The target is ribonuclease P/MRP protein subunit POP5 from Mesangiospermae.

Target sequence: MVGFKNRYMIMEVFLDPNRDLAVDDPIIITQFNVSKAIKDSILVNFGECGLASSFGSFQVKYVNPITKLCIIRASREEYQKVWSAITMVKSIGHCPVLFNLLDLSGSIRACRNAALKCDKAKFEQYKLVVGDRLTDDINNQMQNCLERIKILEH

Starting binder: DEELILETVALNLQEFGPKKAAERVRIMLRFFRRYPFFKSEEEKRRVIRKLEEALRELEELAAEEQ

Computed backbone of the complex, before any changes:
Amino acid sequence: MVGFKNRYMIMEVFLDPNRDLAVDDPIIITQFNVSKAIKDSILVNFGECGLASSFGSFQVKYVNPITKLCIIRASREEYQKVWSAITMVKSIGHCPVLFNLLDLSGSIRACRNAALKCDKAKFEQYKLVVGDRLTDDINNQMQNCLERIKILEH
Amino acid sequence: DEELILETVALNLQEFGPKKAAERVRIMLRFFRRYPFFKSEEEKRRVIRKLEEALRELEELAAEEQ
């Protein structure tokens, strides 16, 4: 088999918990916001030429707003630029964030398996933290996210 | 994963130079010290120690350009 054309990056996002965001803030870790943050970072760090060369070379395939797990696909040729740009993101919606790479794979099958494992583990930790505050709505949202991972395509 | 964290630092140094890489490591340390990021306290201490060592080396490299 010819080598894989794509690279799938599984990223986790941490928000600064000491921010005084006691106001019910909107969900900020969304597919749109993550994609915009990556594009902006490429522009800032690599200029308009860098953005043009990477345009269409990456896609945010999955964002779980509960666990803040993300899957970004990039071309084999551009993935290191995209990876470095993601790590340079300092904030989303004025909230300080940290992106951390958990897994890098060349196949969507390997990516789906790793992402399911990561999201299930993260949700178990989430349940321990929230305890009795866990709602059926959150459980349902989480199950829907896991199903989205299972049907991810190239 | 400790290896991917250190590879991230090496990538940042390669792509952006020591000043930006050092700033990124400072941010990483701020987050990693405050969150239950790791499965064990021993893993946390080991990663933080290696990042602190990397930060010192990056700061020395950045100072050479002053």

All structures here are computed, and every gain, loss or tie is an estimate rather than a measurement.

## Variant 1: Phe32Tyr

In the starting design, our first baseline, Phe32 on the second helix rests against the target's strand residue Leu98. What does adding a hydroxyl with Phe32Tyr do?

Prediction: The modelled interface is about as good as before. Tyr32 adds target Phe14 and a hydrogen bond to Asn100, but binder Tyr35 loses its backbone hydrogen bond to target Leu15, perhaps cancelling the gain. Phe32 stays.

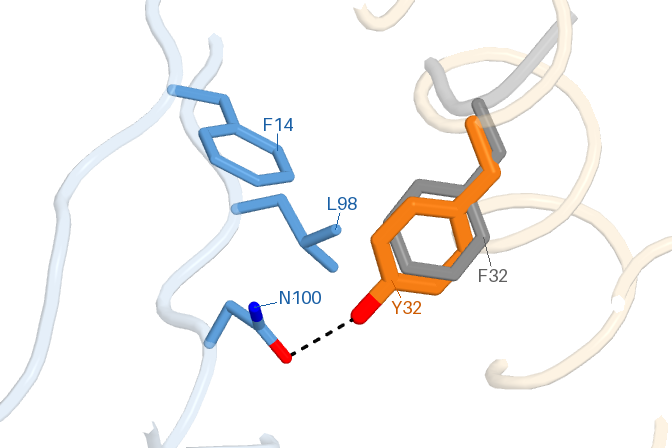
Phe32Tyr near target Phe14, Leu98 and Asn100, with the old side chain gray, the new one orange and target residues blue. In every panel, a dashed line is a polar contact in that particular model; the discussion ignores those that don't recur across predictions.

## Variant 2: Glu7Phe and Phe31Arg

Glu7, on the binder's first helix, grazes target Trp83. Phe31, on the second, covers target Phe14, Leu15, Asp16, Pro96, Val97 and Leu98. How do Glu7Phe and Phe31Arg fare together?

Prediction: Predicted affinity falls sharply, and the binder cannot be placed reliably. Putting a charge on Phe31's mostly hydrophobic patch is a plausible cause, though Glu7Phe may contribute. Neither is kept.

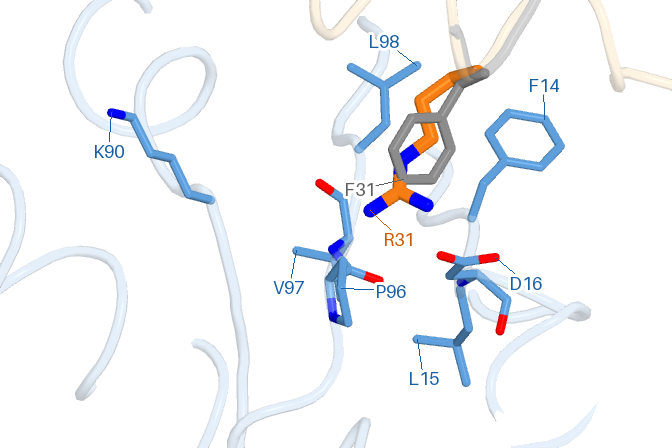
Phe31Arg, laid onto the baseline pose, near target Phe14, Leu15, Pro96, Val97 and Leu98.

## Variant 3: Arg24Phe

Arg24, on the binder's second helix, hydrogen-bonds to the backbone of target Thr87 and leans on Met88. What happens with Arg24Phe?

Prediction: The replacement is expected to hurt badly, and no dependable binding arrangement emerges. A rigid phenyl ring cannot donate that hydrogen bond, which may explain the loss. Arg24 stays.

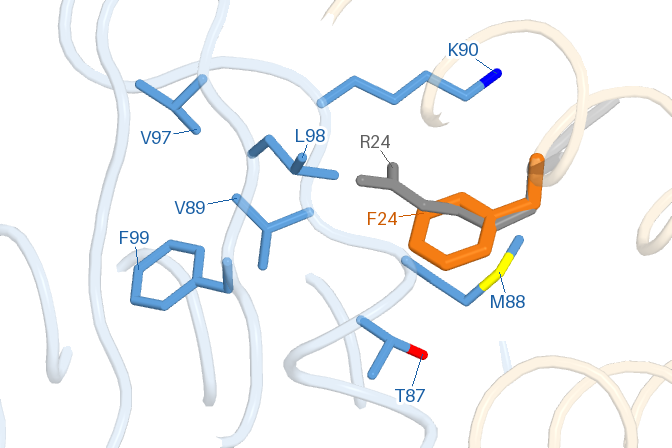
Arg24Phe, laid onto the baseline pose, near target Thr87, Met88, Val89 and Lys90.

## Variant 4: Leu11Arg and Lys20Tyr

Leu11, on the binder's first helix, lies against target Trp83 and Ser84. Lys20, on the second, only brushes target Asn45 and Met88. What comes of combining Leu11Arg and Lys20Tyr?

Prediction: This is a much poorer predicted binder, with an uncertain position on the target. Burying arginine where leucine sat could be costly, but the two effects cannot be separated. Both are dropped.

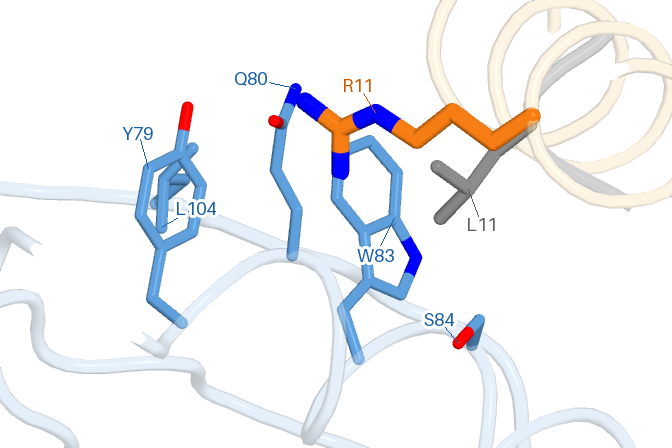
Leu11Arg, laid onto the baseline pose, near target Gln80, Trp83 and Ser84.

## Variant 5: Glu15Met

Glu15, on the binder's first helix, touches Ser84 on a target helix. How does the uncharged replacement Glu15Met compare?

Prediction: The modelled interface improves. Met15 keeps Ser84 and reaches target Phe46 and Gln80, while binder Leu11 also gains Gln80. A flexible, nonpolar chain probably suits the surface beside Phe46 better than a carboxylate. Glu15Met enters the baseline.

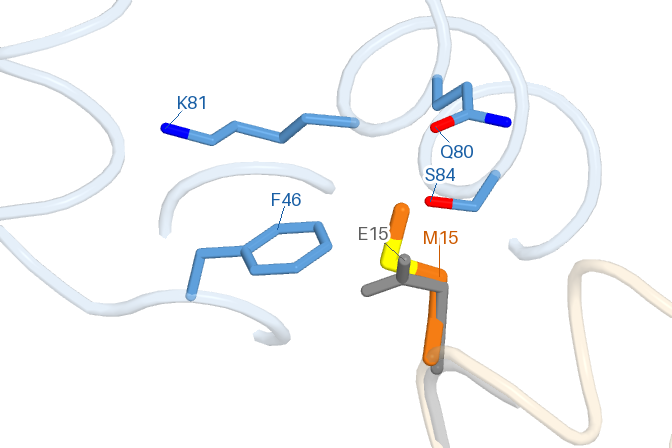
Glu15Met with target Phe46, Gln80, Lys81 and Ser84.

## Variant 6: Asn12Tyr and Arg24Lys

Asn12, on the binder's first helix, hydrogen-bonds to target Thr87, whose backbone also accepts a bond from binder Arg24. What is the effect of Asn12Tyr with Arg24Lys?

Prediction: Predicted affinity falls steeply. Tyr12 meets target Thr87 and Met88 without a hydrogen bond, while Lys24 keeps the backbone bond but leaves Met88. Binder Glu7 and Met15 also lose contacts. Tyrosine's bulk, lysine's shorter reach or both could be responsible. The baseline stands.

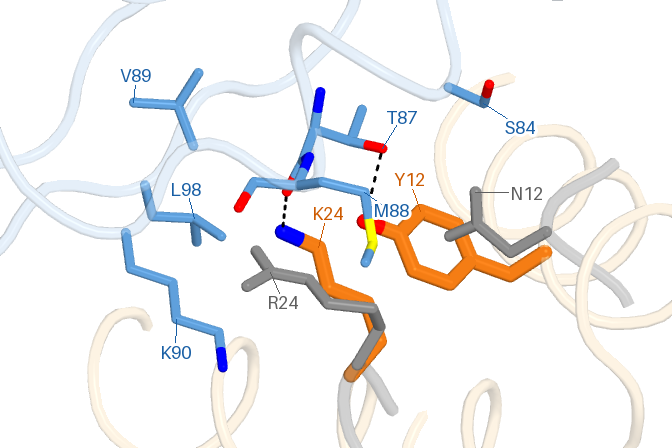
Asn12Tyr and Arg24Lys around target Ser84, Thr87, Met88 and Val89.

## Variant 7: Met15Phe

The binder's Met15 lies against target Phe46, Gln80 and Ser84. Does an aromatic ring, Met15Phe, make a difference?

Prediction: Predicted affinity holds roughly level. Phe15 retains those partners and adds target Lys81, suggesting that either large hydrophobic side chain can cover this surface. Met15 is retained.

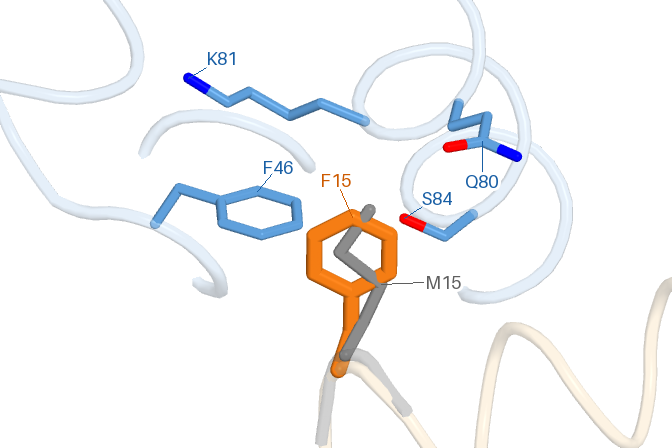
Met15Phe with target Phe46, Gln80, Lys81 and Ser84.

## Variant 8: Leu11Thr

Binder Leu11 now spans Gln80, Trp83 and Ser84 along the target helix. What follows from the smaller, more polar Leu11Thr?

Prediction: The modelled interface deteriorates greatly. Thr11 reaches only Trp83, and binder Met15 loses target Gln80. Binder Arg24 gains a backbone hydrogen bond to target Phe99 but leaves Met88. Threonine is probably too short to fill leucine's space, and Leu11 stays.

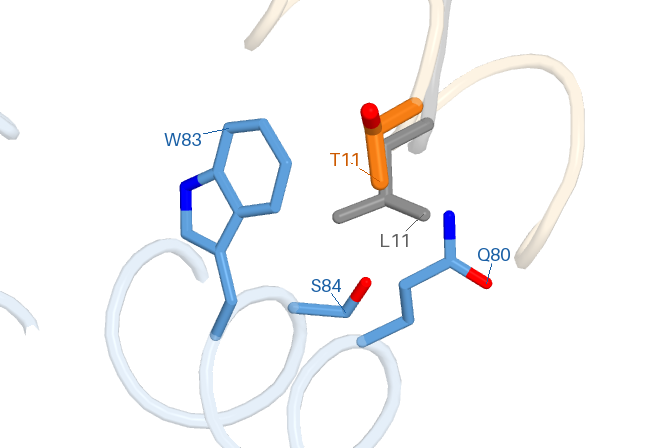
Leu11Thr with target Gln80, Trp83 and Ser84.

## Variant 9: Leu11Ile

Leu11Ile keeps the size and hydrophobicity of the binder side chain facing target Gln80, Trp83 and Ser84. How does it compare?

Prediction: It is expected to hurt, though less than threonine. Ile11 keeps Gln80 and Trp83 but misses Ser84. Both replacements branch next to the backbone and lose Ser84, so leucine's shape seems to matter as well as its size. Leu11 remains.

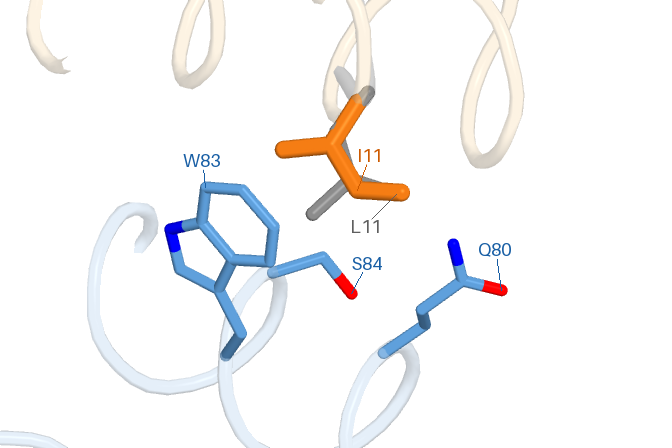
Leu11Ile with target Gln80, Trp83 and Ser84.

## Variant 10: Phe16Tyr

Phe16, on the binder's first helix, nestles among target Asn45, Phe46, Ser84 and Met88. What does Phe16Tyr change?

Prediction: The variant is an equally good predicted binder, more or less. Tyr16 keeps those neighbours and hydrogen-bonds to the Ser84 side chain and the backbone of target Ser84 and Ala85. These bonds may only repay the cost of taking the hydroxyl out of water. Phe16 stays.

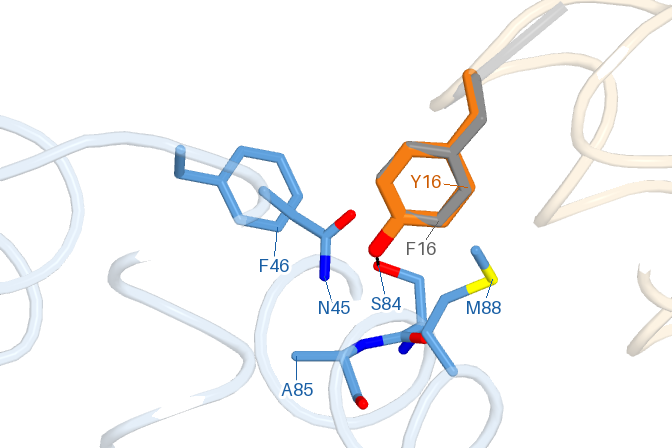
Phe16Tyr with target Asn45, Phe46, Ser84, Ala85 and Met88.

## Variant 11: Tyr35Trp

Tyr35, in a binder loop, touches target Phe14 and Pro17 and hydrogen-bonds to the backbone of Leu15. How does the larger Tyr35Trp fare?

Prediction: Little change in affinity is expected. Trp35 keeps Phe14 and exchanges its other partners for target Asp20, while nearby binder contacts rearrange. Tyrosine's hydrogen bond therefore looks dispensable. The baseline is unchanged.

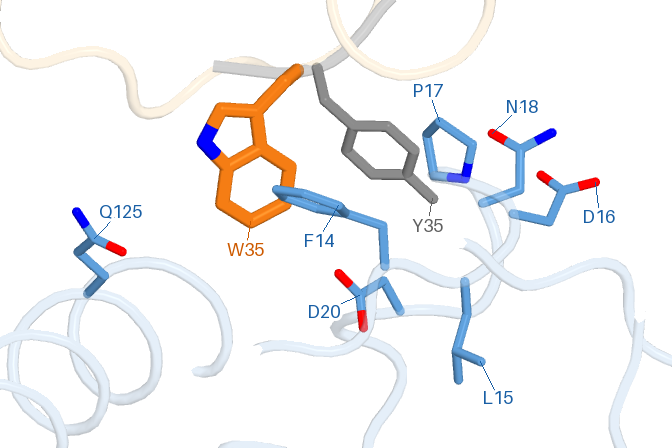
Tyr35Trp near target Phe14, Leu15, Pro17 and Asp20.

## Variant 12: Thr8Leu

Thr8, on the binder's first helix, sits against target Thr87. What does the bigger, more hydrophobic Thr8Leu do here?

Prediction: Predicted affinity drops a long way, and the model finds no trustworthy placement. The helices may approach too closely to admit leucine, though no reliable structure confirms this. Thr8 is kept.

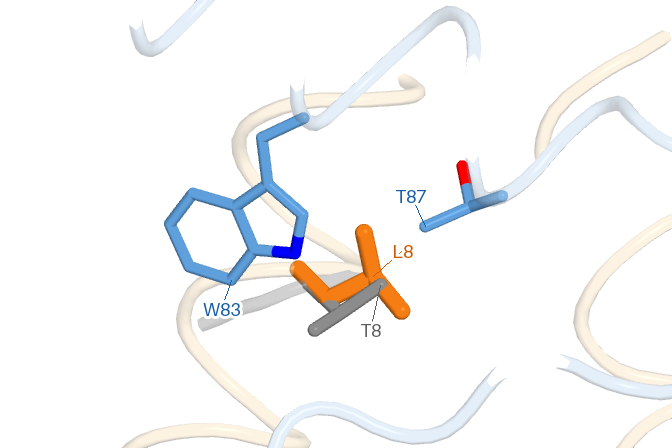
Thr8Leu with target Trp83 and Thr87.

## Variant 13: Tyr35Asn

Binder Tyr35 still contacts target Phe14, Pro17 and the Leu15 backbone. What happens with a small polar residue, Tyr35Asn?

Prediction: This is a better predicted binder. Asn35 touches only Phe14, but binder Phe31 gains target Leu15, Phe32 gains target Phe14, and Phe37 moves from Phe14 to target Gln125. The loop may let its neighbours settle differently, though the contacts give no clear explanation. Tyr35Asn joins the baseline.

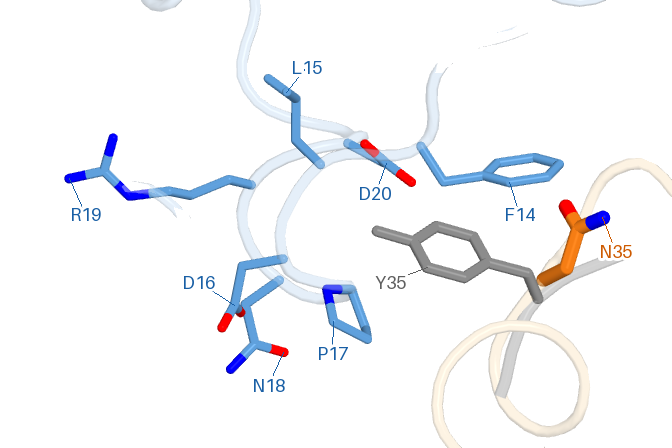
Tyr35Asn beside target Phe14, Leu15, Asp16 and Pro17.

## Variant 14: Asn12Leu and Lys39Glu

Binder Asn12 hydrogen-bonds to target Thr87, while Lys39, in a loop, has no lasting target partner. What do Asn12Leu and Lys39Glu do together?

Prediction: Predicted affinity rises. Leu12 trades the hydrogen bond for packing against Thr87 and Met88, and binder Thr8 gains target Trp83, although Met15 loses target Ser84. Glu39 stays clear of the target. Nonpolar packing is a plausible reason, but the charge reversal could also matter. Both are carried forward.

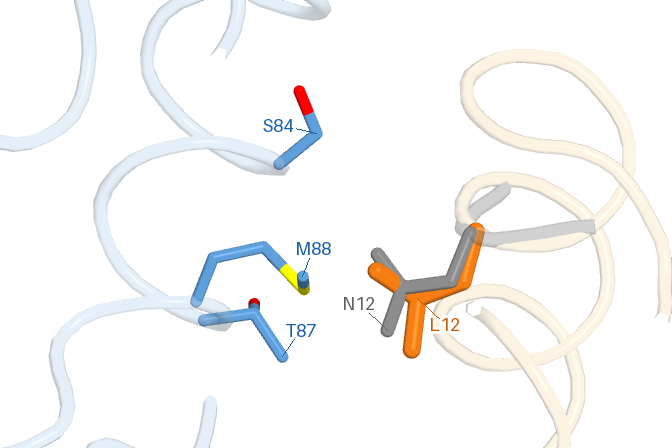
Asn12Leu with target Ser84, Thr87 and Met88.

## Variant 15: Asn35Tyr

The binder's Asn35 touches only target Phe14. With Leu12 and Glu39 in place, what does restoring tyrosine through Asn35Tyr do?

Prediction: The modelled interface is essentially a match for the baseline. Tyr35 also touches only Phe14, and binder Phe37 loses target Gln125. Asparagine's earlier advantage thus seems to depend on the surrounding sequence. Asn35 stays.

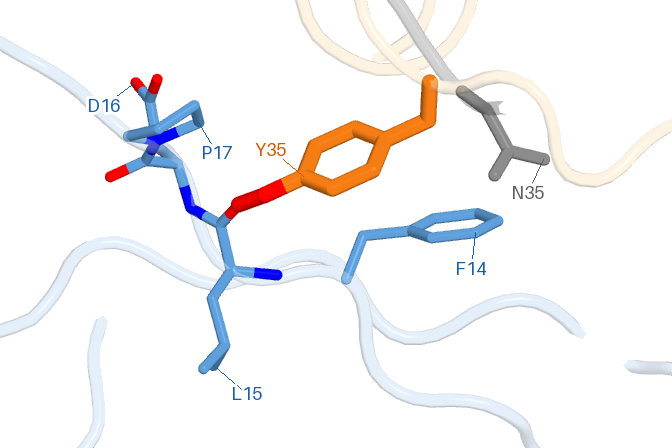
Asn35Tyr beside target Phe14, Leu15, Asp16 and Pro17.

## Variant 16: Phe31Leu

Binder Phe31 covers target Phe14, Leu15, Pro96, Val97 and Leu98. What is the result of Phe31Leu, which remains hydrophobic?

Prediction: The modelled interface deteriorates severely. Leu31 reaches only Leu98, and binder Arg24 loses its packing against target Thr87. This patch appears to need the breadth of a flat ring, beyond hydrophobicity alone. Phe31 is retained.

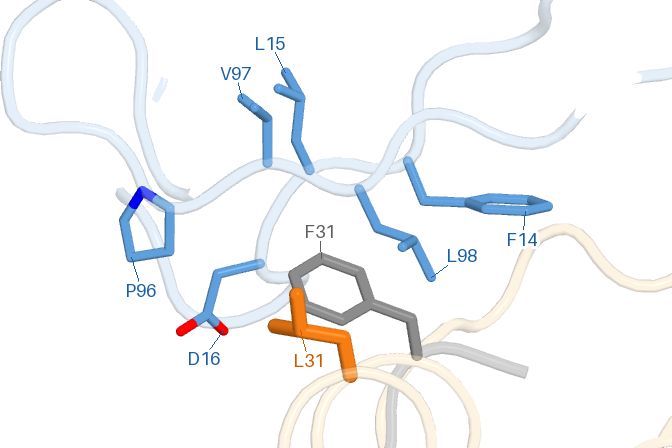
Phe31Leu with target Phe14, Leu15, Pro96, Val97 and Leu98.

## Variant 17: Pro36Lys

Pro36, in the binder's loop, makes no persistent contact with the target. What effect does Pro36Lys have?

Prediction: It is expected neither to help nor to hurt appreciably. Lys36 also finds no steady partner, which probably explains the tolerance, although binder Arg24 loses its packing against target Thr87. Pro36 stays.

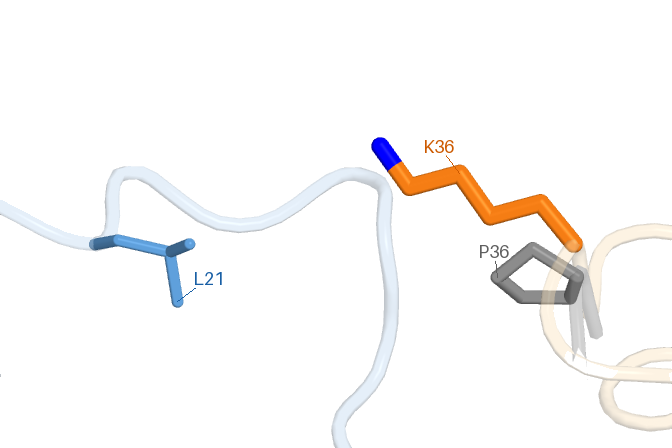
Pro36Lys with target Leu21.

## Variant 18: Leu4Phe

Leu4, early in the binder's first helix, rests on the target's strand residues Leu101 and Leu102. How does Leu4Phe compare?

Prediction: Predicted affinity barely moves. Phe4 extends to target Asp103 and Leu104, while binder Thr8 loses target Trp83. The wider coverage may be offset by that loss nearby. Leu4 is kept.

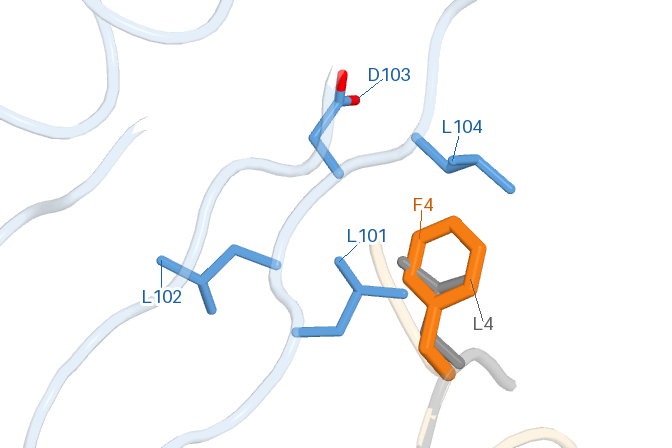
Leu4Phe with target Leu101, Leu102, Asp103 and Leu104.

## Variant 19: Met28Tyr

Met28, on the binder's second helix, touches target Leu98. What does Met28Tyr bring?

Prediction: The variant is a comparable predicted binder. Tyr28 adds target Thr87 and Asn100, binder Leu12 gains target Ser84, and Arg24 gains a hydrogen bond to the target's Met88 backbone. There seems to be room for a ring, but the contacts do not explain the lack of benefit. Met28 stays.

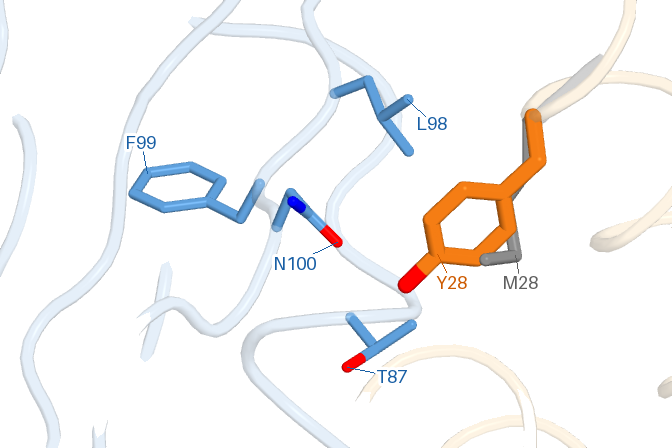
Met28Tyr with target Thr87, Leu98, Phe99 and Asn100.

## What the predictions favor

The best design carries Glu15Met, Tyr35Asn, Asn12Leu and Lys39Glu. It is a far better predicted binder than the starting design, and its interface is modelled with confidence.

Final binder: DEELILETVALLLQMFGPKKAAERVRIMLRFFRRNPFFESEEEKRRVIRKLEEALRELEELAAEEQ

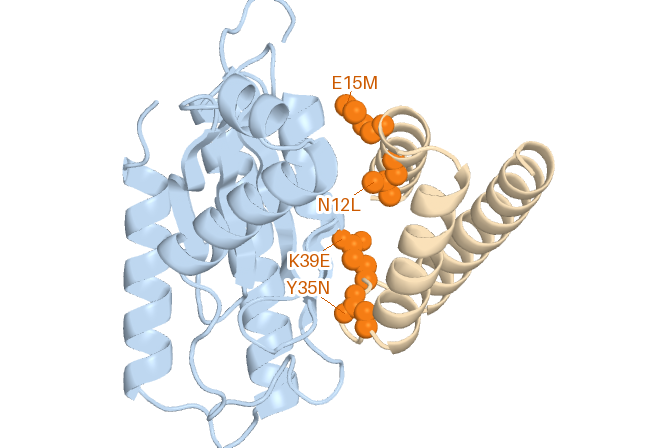
The final complex, with the target pale blue, the binder pale orange and side chains that differ from the start as orange spheres.

Against the target helix bearing Gln80, Trp83, Ser84 and Thr87, the predictions favor a closely fitted, largely nonpolar binder face. That means small threonine at position 8, leucine at 11, and methionine or phenylalanine at 15, near target Phe46. Position 16 takes phenylalanine or tyrosine. Leucine at 12 suits target Thr87 and Met88, though it was only tested alongside Lys39Glu.

On the binder's second helix, the predictions favor Arg24, which hydrogen-bonds to the backbone of target Thr87 and Val89 in the final model, and Phe31, which spreads across the hydrophobic strand surface. Binder positions 4, 28, 32 and 36 tolerate the replacements tried, and asparagine's advantage at 35 depends on context.

The choices to avoid are leucine at 8 or 31, threonine or isoleucine at 11, and phenylalanine at 24. Arginine at 11 or 31, and Tyr12 with Lys24, are suspect but were only seen in paired replacements. Extra contacts or hydrogen bonds alone often leave predicted affinity unchanged, so preserving the fit at binder positions 8, 11, 24 and 31 comes first.